# Editing an antibody against RsfS

RsfS is a bacterial ribosomal silencing factor, and our target is a version from Chloroflexota. The site combines an exposed loop with neighbouring strands and helices, mixing aromatic, polar and charged side chains.

Target sequence: MLEHINNTTNNSASDAARLTLDVASEKNATDIILMDMRSVCSFTDYFVVATAESRRQMQALVDDIDDTLRKLGTKPNHIEGTTEGGWILLDYVDFIVHVFSPEERDNYQIERYWRNAPVIFKIQ

The binder is an antibody Fv, starting from: VH: QVQLQQPGAELVKPGTSMKLSCKASGYTSTYALMHWVKQRPGQGLEWIGMISPEYGYTKYNENFKSKATLTVDKSSSTAYMQFSSLTSEDSAVYYCVRTSRVGSSGGGYKSYWGQGTTLTVSS VL: DIVLTQSPASLAVSLGQRATISCRASESVSFFGITVLHWYQQKPGQPPKLLIFRVSNLQSGIPVRFSGSGSRTDFTLTINPVEADDVATYYCHQFNGDSGTFGSGTKLEIK

Modelled complex:
Amino acid sequence: MLEHINNTTNNSASDAARLTLDVASEKNATDIILMDMRSVCSFTDYFVVATAESRRQMQALVDDIDDTLRKLGTKPNHIEGTTEGGWILLDYVDFIVHVFSPEERDNYQIERYWRNAPVIFKIQ
Amino acid sequence: QVQLQQPGAELVKPGTSMKLSCKASGYTSTYALMHWVKQRPGQGLEWIGMISPEYGYTKYNENFKSKATLTVDKSSSTAYMQFSSLTSEDSAVYYCVRTSRVGSSGGGYKSYWGQGTTLTVSS
Amino acid sequence: DIVLTQSPASLAVSLGQRATISCRASESVSFFGITVLHWYQQKPGQPPKLLIFRVSNLQSGIPVRFSGSGSRTDFTLTINPVEADDVATYYCHQFNGDSGTFGSGTKLEIK
């Protein structure tokens, strides 16, 4: 029985990921979810996934997330993708932010691929 | 400190089925994954599969789907790998491996290995 | 299935020199933009020990003379300078949440 859980942190990654959801909601992103990846993979703790309806909205959202988290001392390990490609990723190591266009959100099916990962929060 | 206890050796005859055990102690996490790895004498490492101890779902290397079944007994903190119909090609050291994320601002990752069970399949 | 091929299979390096070990994947090990390539060290009679996770992130307690680099399909473990304690076999490894693979292994010896 694995009942005695040693959670080594009430961690800043969870707080930063939740803040990212708030930033995405403030910027009118849609289909915003927080996924708990800890039980399905070894490379990160959380996915934050959001849909931006236009390239300009996508860039503004990415810029706001980056700016907001940097002010709190959280810097990305790297940022990948382009607004023209319809997918931008911000890799904070302990959590990953995915910003999709509607078309690429439907194409990648990230929730379906990771269907065993619990969804902690949804914001429509 | 996570510790994984495996029997040191098992000697069995071809055609039998058996179950290898891996008992976790120290501390445990609902978010850990348990993997099994095969290593024949003088050879490399082969990933067999993994099980989520908390949720019970499994993933297998295609080459081992018909050979091995992974289960967990949560009440005893013990993971099992059951073999179907053993052959001499199954003689190897078998490791259980526990992986988990360690939540921190620096991004932690832990990989804990058992000492391995040397399985000998001989007539 | 992703195949990880290491080169060389065996490497002899003088103490104090640089060792370079290559790992090549049969297809990208980048999954949703994240590269899930790790490095392990295994000494005879012991289980493997994690050195580096996600390409270049050094595990706690591992000396800074170990480093990793690479992207997509081509990855490198560098040991500089090589010390006697580094005699071991080195494996690259990937696990993407669905399947896992170990590389073919590289045995490091001191010449």

All structures and binding outcomes here are computed, not measured. Binder residues are marked HC (heavy chain) or LC (light chain), and unmarked residues belong to the target. Numbering runs sequentially along each chain. Each round edits the baseline, the best design so far.

## Round 1: HC Y57F + HC R101F

Does HC Y57F + HC R101F give the target a stronger partner? Yes, a stronger one is predicted, and it becomes the baseline.

In CDR-H3, HC R101 forms salt bridges with D45 and D94. Phenylalanine gives these up but still lies along S42 through D45, adding V93 and D94, while HC S104 gains hydrogen bonds to D94. In CDR-H2, HC F57 loses tyrosine's bond to the S39 backbone but stays against V40 and N116. Packing may matter more here than charge pairing, though neither replacement is tested alone.

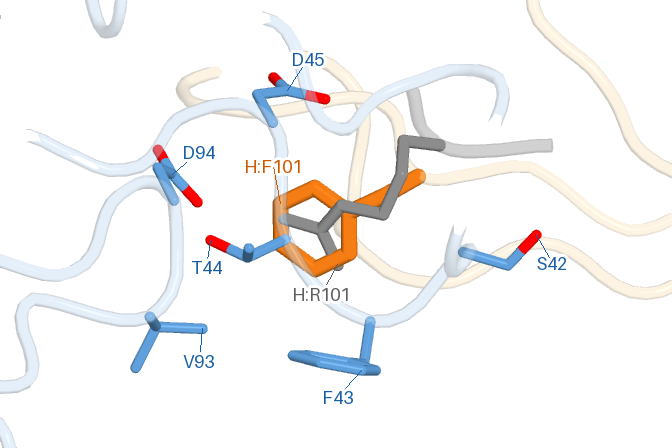
HC R101F beside S42 through D45, V93 and D94, with the old side chain gray, the new one orange and target residues blue. Here and below, any dashes link polar atoms that lie close in one sampled model; the text follows the consensus of the predictions, so the two can differ.

## Round 2: HC Y109E + LC N57Y

Does HC Y109E + LC N57Y enhance affinity? Yes, predicted affinity rises, and both are carried forward.

LC N57 in CDR-L2 only grazes N77 and V93. The longer tyrosine rests on both and hydrogen-bonds to N77, a plausible source of the gain. HC position 109 in CDR-H3 loses its packing on S42, although later models of the baseline show the glutamate bonding to that serine.

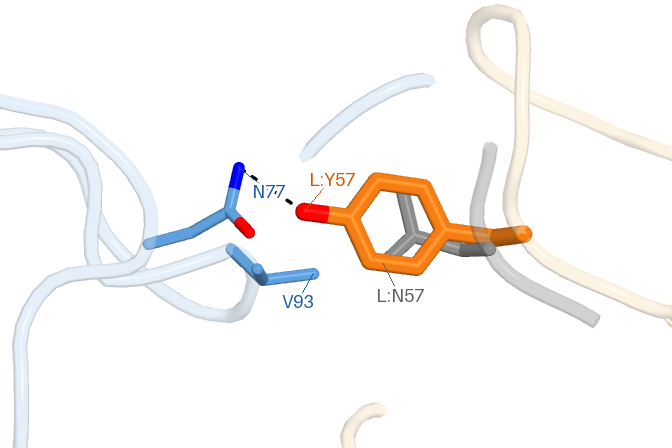
LC N57Y with N77 and V93.

## Round 3: HC A32G + HC Y55L

Tighter or looser after HC A32G + HC Y55L? Tighter, by prediction, so this is the new baseline.

HC A32 in CDR-H1 hardly reaches the target, whereas glycine makes a backbone-to-backbone hydrogen bond with R38. HC L55 keeps tyrosine's contacts with S39 and P118, and HC E54 joins in at S39, though LC Y57 leaves V93. Smaller side chains may let these loops settle closer.

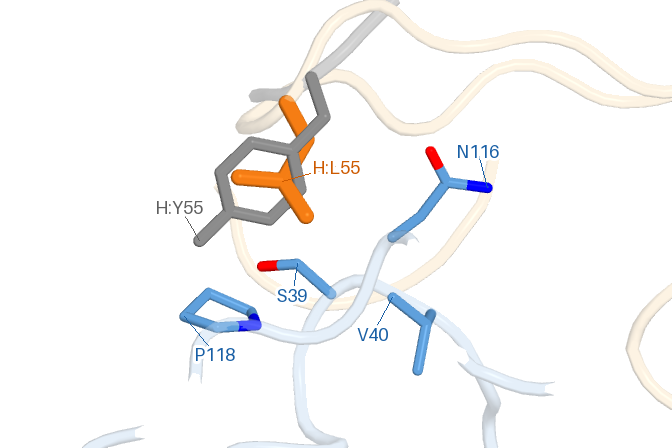
HC Y55L among S39, V40, N116 and P118.

## Round 4: HC F57W + HC S100N + HC F101M

Is binding preserved, improved or reduced by HC F57W + HC S100N + HC F101M? Reduced, the model predicts, and the baseline stays.

The binder shifts on the target. Methionine at HC 101 merely brushes D45, abandoning the broad patch the ring covers, and HC W57 keeps V40 but loses N116. HC 100 remains at the fringe of S42. A flexible chain is probably a poor substitute for the flat ring.

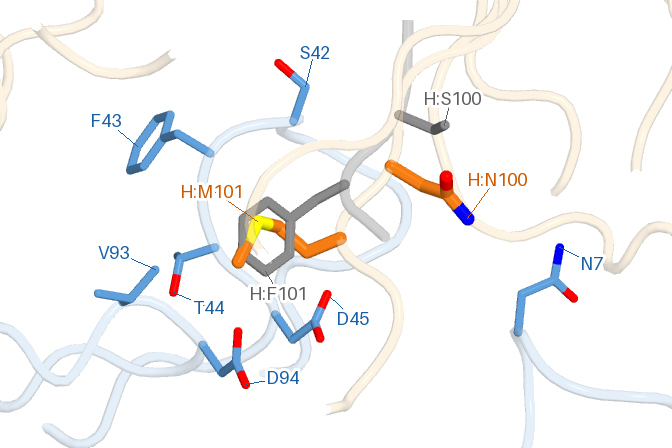
HC F101M + HC S100N near S42 through D45, V93 and D94.

## Round 5: HC S100D + LC Y57R

Is HC S100D + LC Y57R worth it? Not for binding: no real change is expected, so neither is kept.

Arginine takes over tyrosine's hydrogen bond to N77, suggesting that either long polar side chain can serve. Aspartate, like serine, scarcely meets S42. HC T99 gains a bond to S42 as HC E109 loses its own, and the HC G32 bond to R38 disappears.

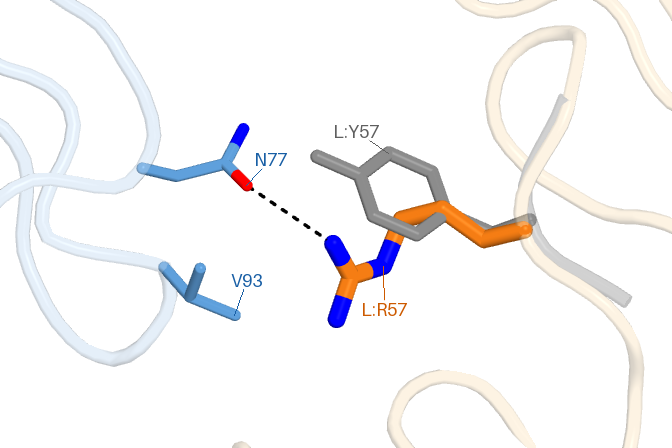
LC Y57R with N77 and V93.

## Round 6: HC Y31R + HC S52N + HC E109H

Does the binder hold on differently with HC Y31R + HC S52N + HC E109H? Yes, its predicted hold is far weaker, and we keep the baseline.

HC Y31 packs against R38 and hydrogen-bonds to it; arginine instead brings positive charges together. HC N52 retains serine's bond to the S39 backbone, but HC E54 and HC L55 lose their packing, perhaps displaced by the larger neighbour. HC H109 still touches S42, now bonding to its backbone.

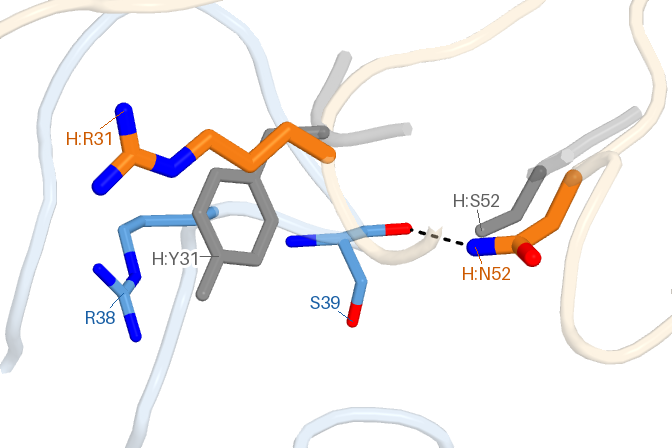
HC Y31R + HC S52N beside R38 and S39.

## Round 7: HC K59Q + HC G103F

Does HC K59Q + HC G103F make a stronger partner? No, a weaker one is predicted, so both are dropped.

On paper this looks attractive. Glutamine removes HC K59's positive charge from beside R115, while HC 103, once barely in contact, packs on D94 and bonds to D45 through its backbone. However, HC E109 leaves S42 and HC L55 leaves P118. CDR-H3 may need glycine's flexibility.

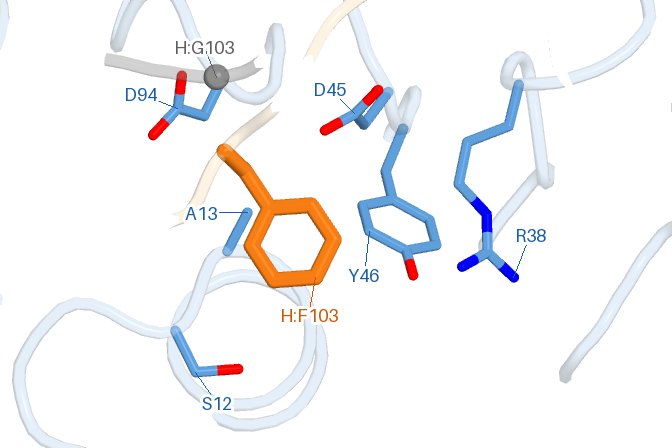
HC G103F near R38, D45, Y46 and D94.

## Round 8: HC S52H + HC F101Y + LC R54L

Is affinity enhanced by HC S52H + HC F101Y + LC R54L? No, predicted affinity is greatly diminished, and the baseline stands.

HC Y101 keeps the ring's contacts and adds a hydrogen bond to D94. But HC H52 trades its bond to the S39 backbone for packing, and LC L54 trades a salt bridge with D91 for contact with F43. The HC G32 bond to R38 also goes. These lost polar anchors likely outweigh the additions.

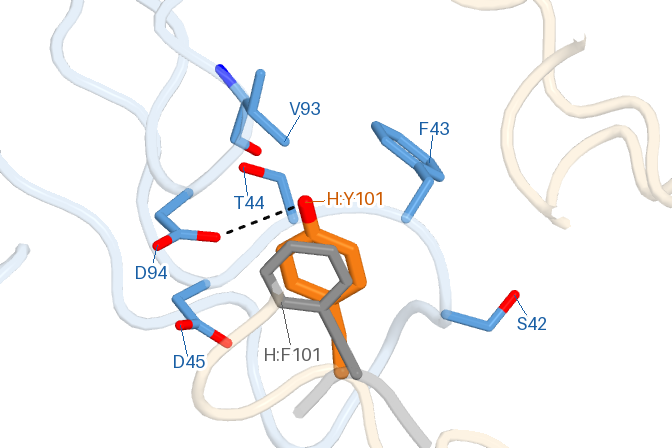
HC F101Y against S42 through D45, V93 and D94.

## Round 9: HC G103K + LC G33Q

Tighter or looser with HC G103K + LC G33Q? Looser in the model, so neither stays.

Glutamine in CDR-L1 turns glancing contacts with E80, W87 and L89 into packing and bonds to the W87 backbone. HC K103 comes near D45 and D94 without forming a salt bridge, while HC F101 and HC E109 lose contacts with S42. Again, a side chain at HC 103 may unsettle its loop.

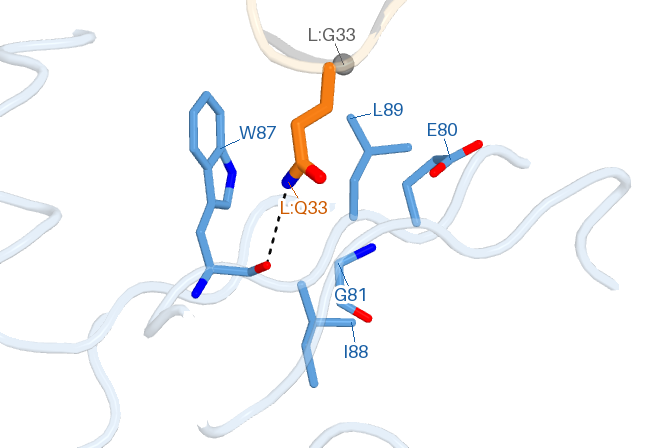
LC G33Q next to E80, W87 and L89.

## Round 10: HC Y31R + HC F57L

Does HC Y31R + HC F57L preserve, improve or reduce binding? The prediction is reduced binding, and the pair is set aside.

This time HC R31 finds a salt bridge with D36, but it still sits against the positive R38 and lacks tyrosine's hydrogen bond. HC L57 keeps N116 and loses V40, the reverse of tryptophan. Phenylalanine seems well shaped to span both.

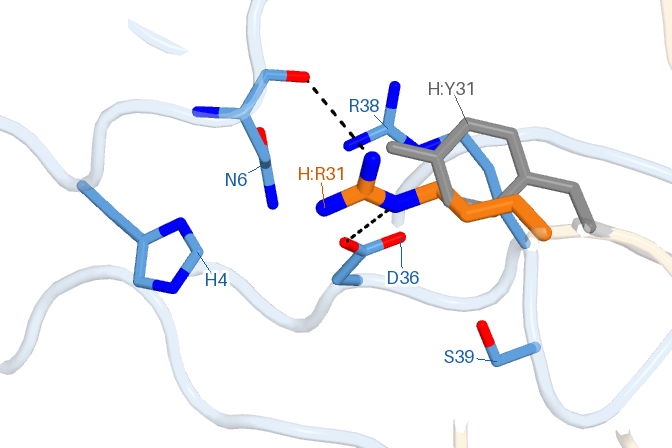
HC Y31R near D36, R38 and S39.

## Round 11: HC S52N + LC N96D

Is HC S52N + LC N96D worth making? Probably not; binding is predicted to fall sharply, so the baseline holds.

LC N96 in CDR-L3 hydrogen-bonds to Y113 through its backbone, whereas aspartate makes only faint contact. HC N52 keeps its S39 bond, but HC E54 and HC L55 lose their packing just as in round 6. Every larger residue tried at HC 52 accompanies a steep drop, suggesting a tight space.

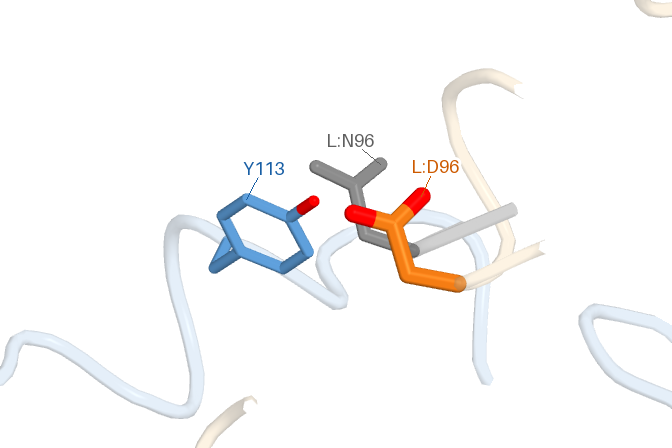
LC N96D beside Y113.

## Round 12: HC E109Y + LC G33R

Does HC E109Y + LC G33R change the binder's hold? Not really; it is computed to be about the same, and neither is adopted.

Arginine packs on E80, W87 and L89 and bonds to the backbones of E80 and W87, all beyond glycine's reach. The restored HC Y109 touches S42 without bonding, and HC T99 hydrogen-bonds there instead. The contacts do not explain why a richer interface brings no gain.

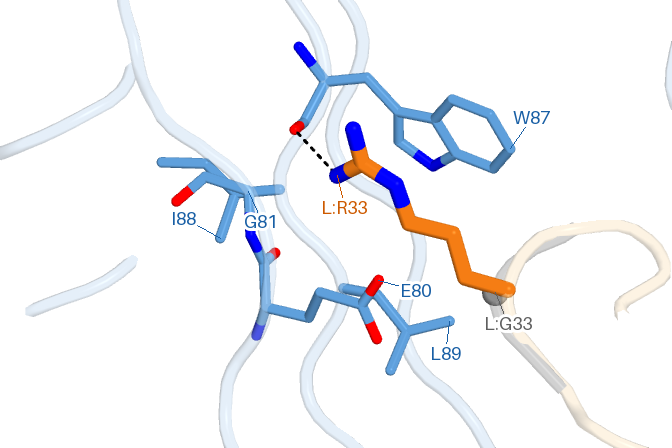
LC G33R next to E80, W87 and L89.

## Round 13: HC T99I + LC N96T

Does the target get a stronger partner from HC T99I + LC N96T? No, a weaker one is expected, and the baseline is unchanged.

Isoleucine in CDR-H3 turns a light touch on S42 into packing and a backbone hydrogen bond. But LC T96 loses Y113, and HC S104 loses its side-chain bond to D94. Both replacements of LC N96 break the Y113 bond, so asparagine may help position that backbone.

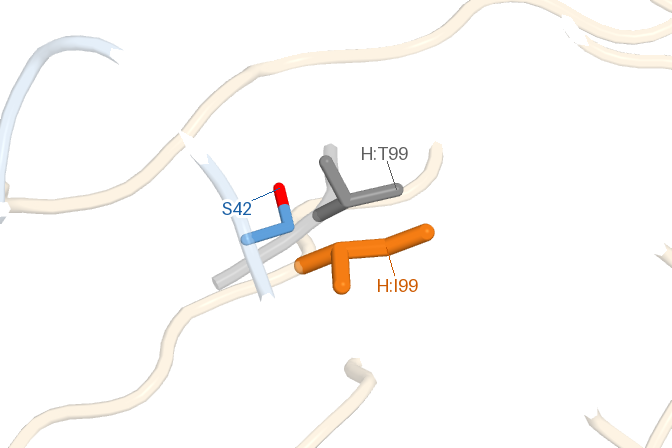
HC T99I beside S42.

## Round 14: LC F32R + LC I34Y

Does LC F32R + LC I34Y show enhanced affinity? No, it is predicted to be far lower, and both are discarded.

In the baseline, LC F32 nestles among W87, Y108, I110, Y113 and W114, and LC I34 rests on F43 and I96. The variant cannot be placed reliably, so its contacts are unknown. Putting a charge and a bulkier ring into this hydrophobic patch probably spoils the fit.

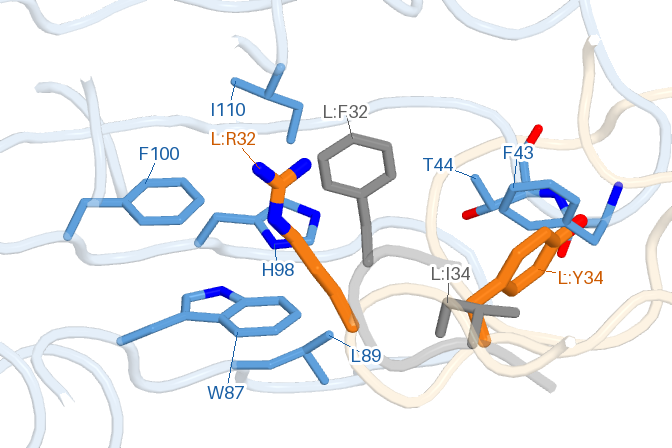
LC F32R + LC I34Y laid onto the earlier design's pose, near F43, W87, L89 and I110.

## Round 15: HC Y31F + HC E109T

Tighter or looser following HC Y31F + HC E109T? Neither, by the model's estimate, so the baseline remains.

HC F31 loses the hydrogen bond to R38 but keeps the packing and also touches N7, suggesting that the ring matters more than the hydroxyl. HC T109 stays on S42 and bonds to its backbone, while HC T99 gains bonds to the same serine.

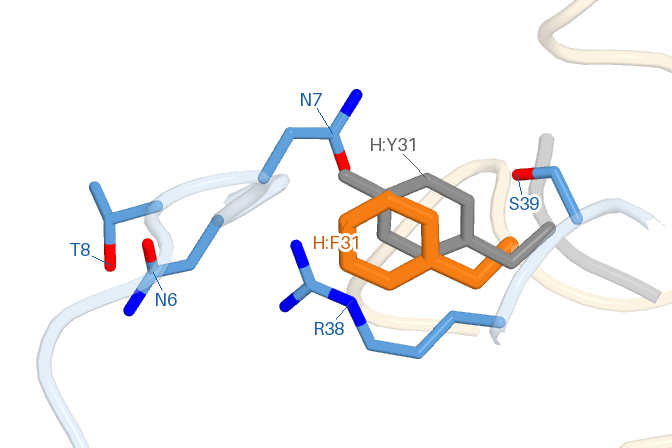
HC Y31F near N7, R38 and S39.

## Round 16: HC S100Q + LC F31A + LC V36T

Is binding preserved, improved or reduced after HC S100Q + LC F31A + LC V36T? Improved, according to the prediction, and all three are kept.

The bulky LC F31 only skims Y113, yet alanine packs against F43 and W114, perhaps because CDR-L1 can sit closer. LC T36 keeps valine's contact with F43. HC Q100 remains peripheral, and HC T99 takes over the S42 hydrogen bond from HC E109. No single replacement can be credited.

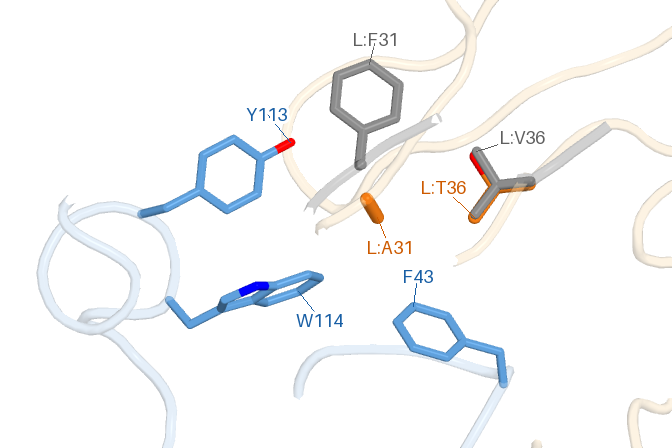
LC F31A + LC V36T with F43, Y113 and W114.

## What RsfS wants from a binder

The best design comes from round 16 and carries the replacements from rounds 1, 2 and 3 as well. It is predicted to bind far better than the start, with a confidently modelled interface.

Final sequence: VH: QVQLQQPGAELVKPGTSMKLSCKASGYTSTYGLMHWVKQRPGQGLEWIGMISPELGFTKYNENFKSKATLTVDKSSSTAYMQFSSLTSEDSAVYYCVRTQFVGSSGGGEKSYWGQGTTLTVSS VL: DIVLTQSPASLAVSLGQRATISCRASESVSAFGITTLHWYQQKPGQPPKLLIFRVSYLQSGIPVRFSGSGSRTDFTLTINPVEADDVATYYCHQFNGDSGTFGSGTKLEIK

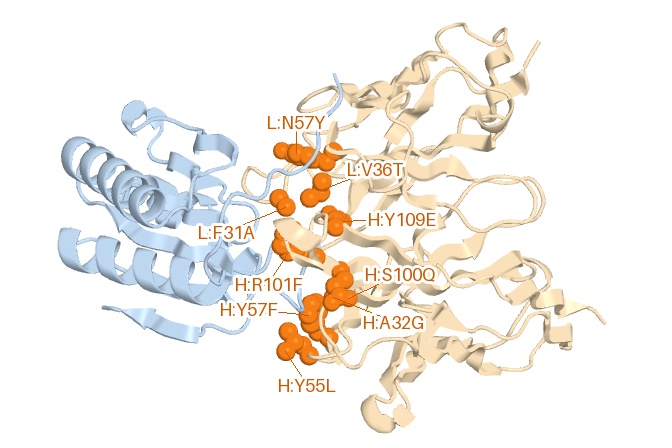
The final complex, with the target pale blue, the binder pale orange and side chains that differ from the start as orange spheres.

Although the replacements all come in groups, the predictions favor a consistent pattern. Hydrophobic packing appears central: LC F32 in the aromatic patch around W87 and W114, LC I34 on F43 and I96, and HC F101 along S42 through D45. HC F57 spans V40 and N116, and a ring at HC 31 lies against R38.

Around this core, the predictions favor small residues at HC G32, HC S52, HC G103 and LC A31. They also favor keeping the polar links from LC R54 to D91, LC N96 to Y113 and HC S104 to D94, with tyrosine or arginine at LC 57 reaching N77.

They disfavor arginine beside R38, anything bulkier at HC 52 or HC 103, and charge or extra bulk in the LC 32 and LC 34 pair. An added contact offers little predicted benefit if neighbouring residues lose theirs.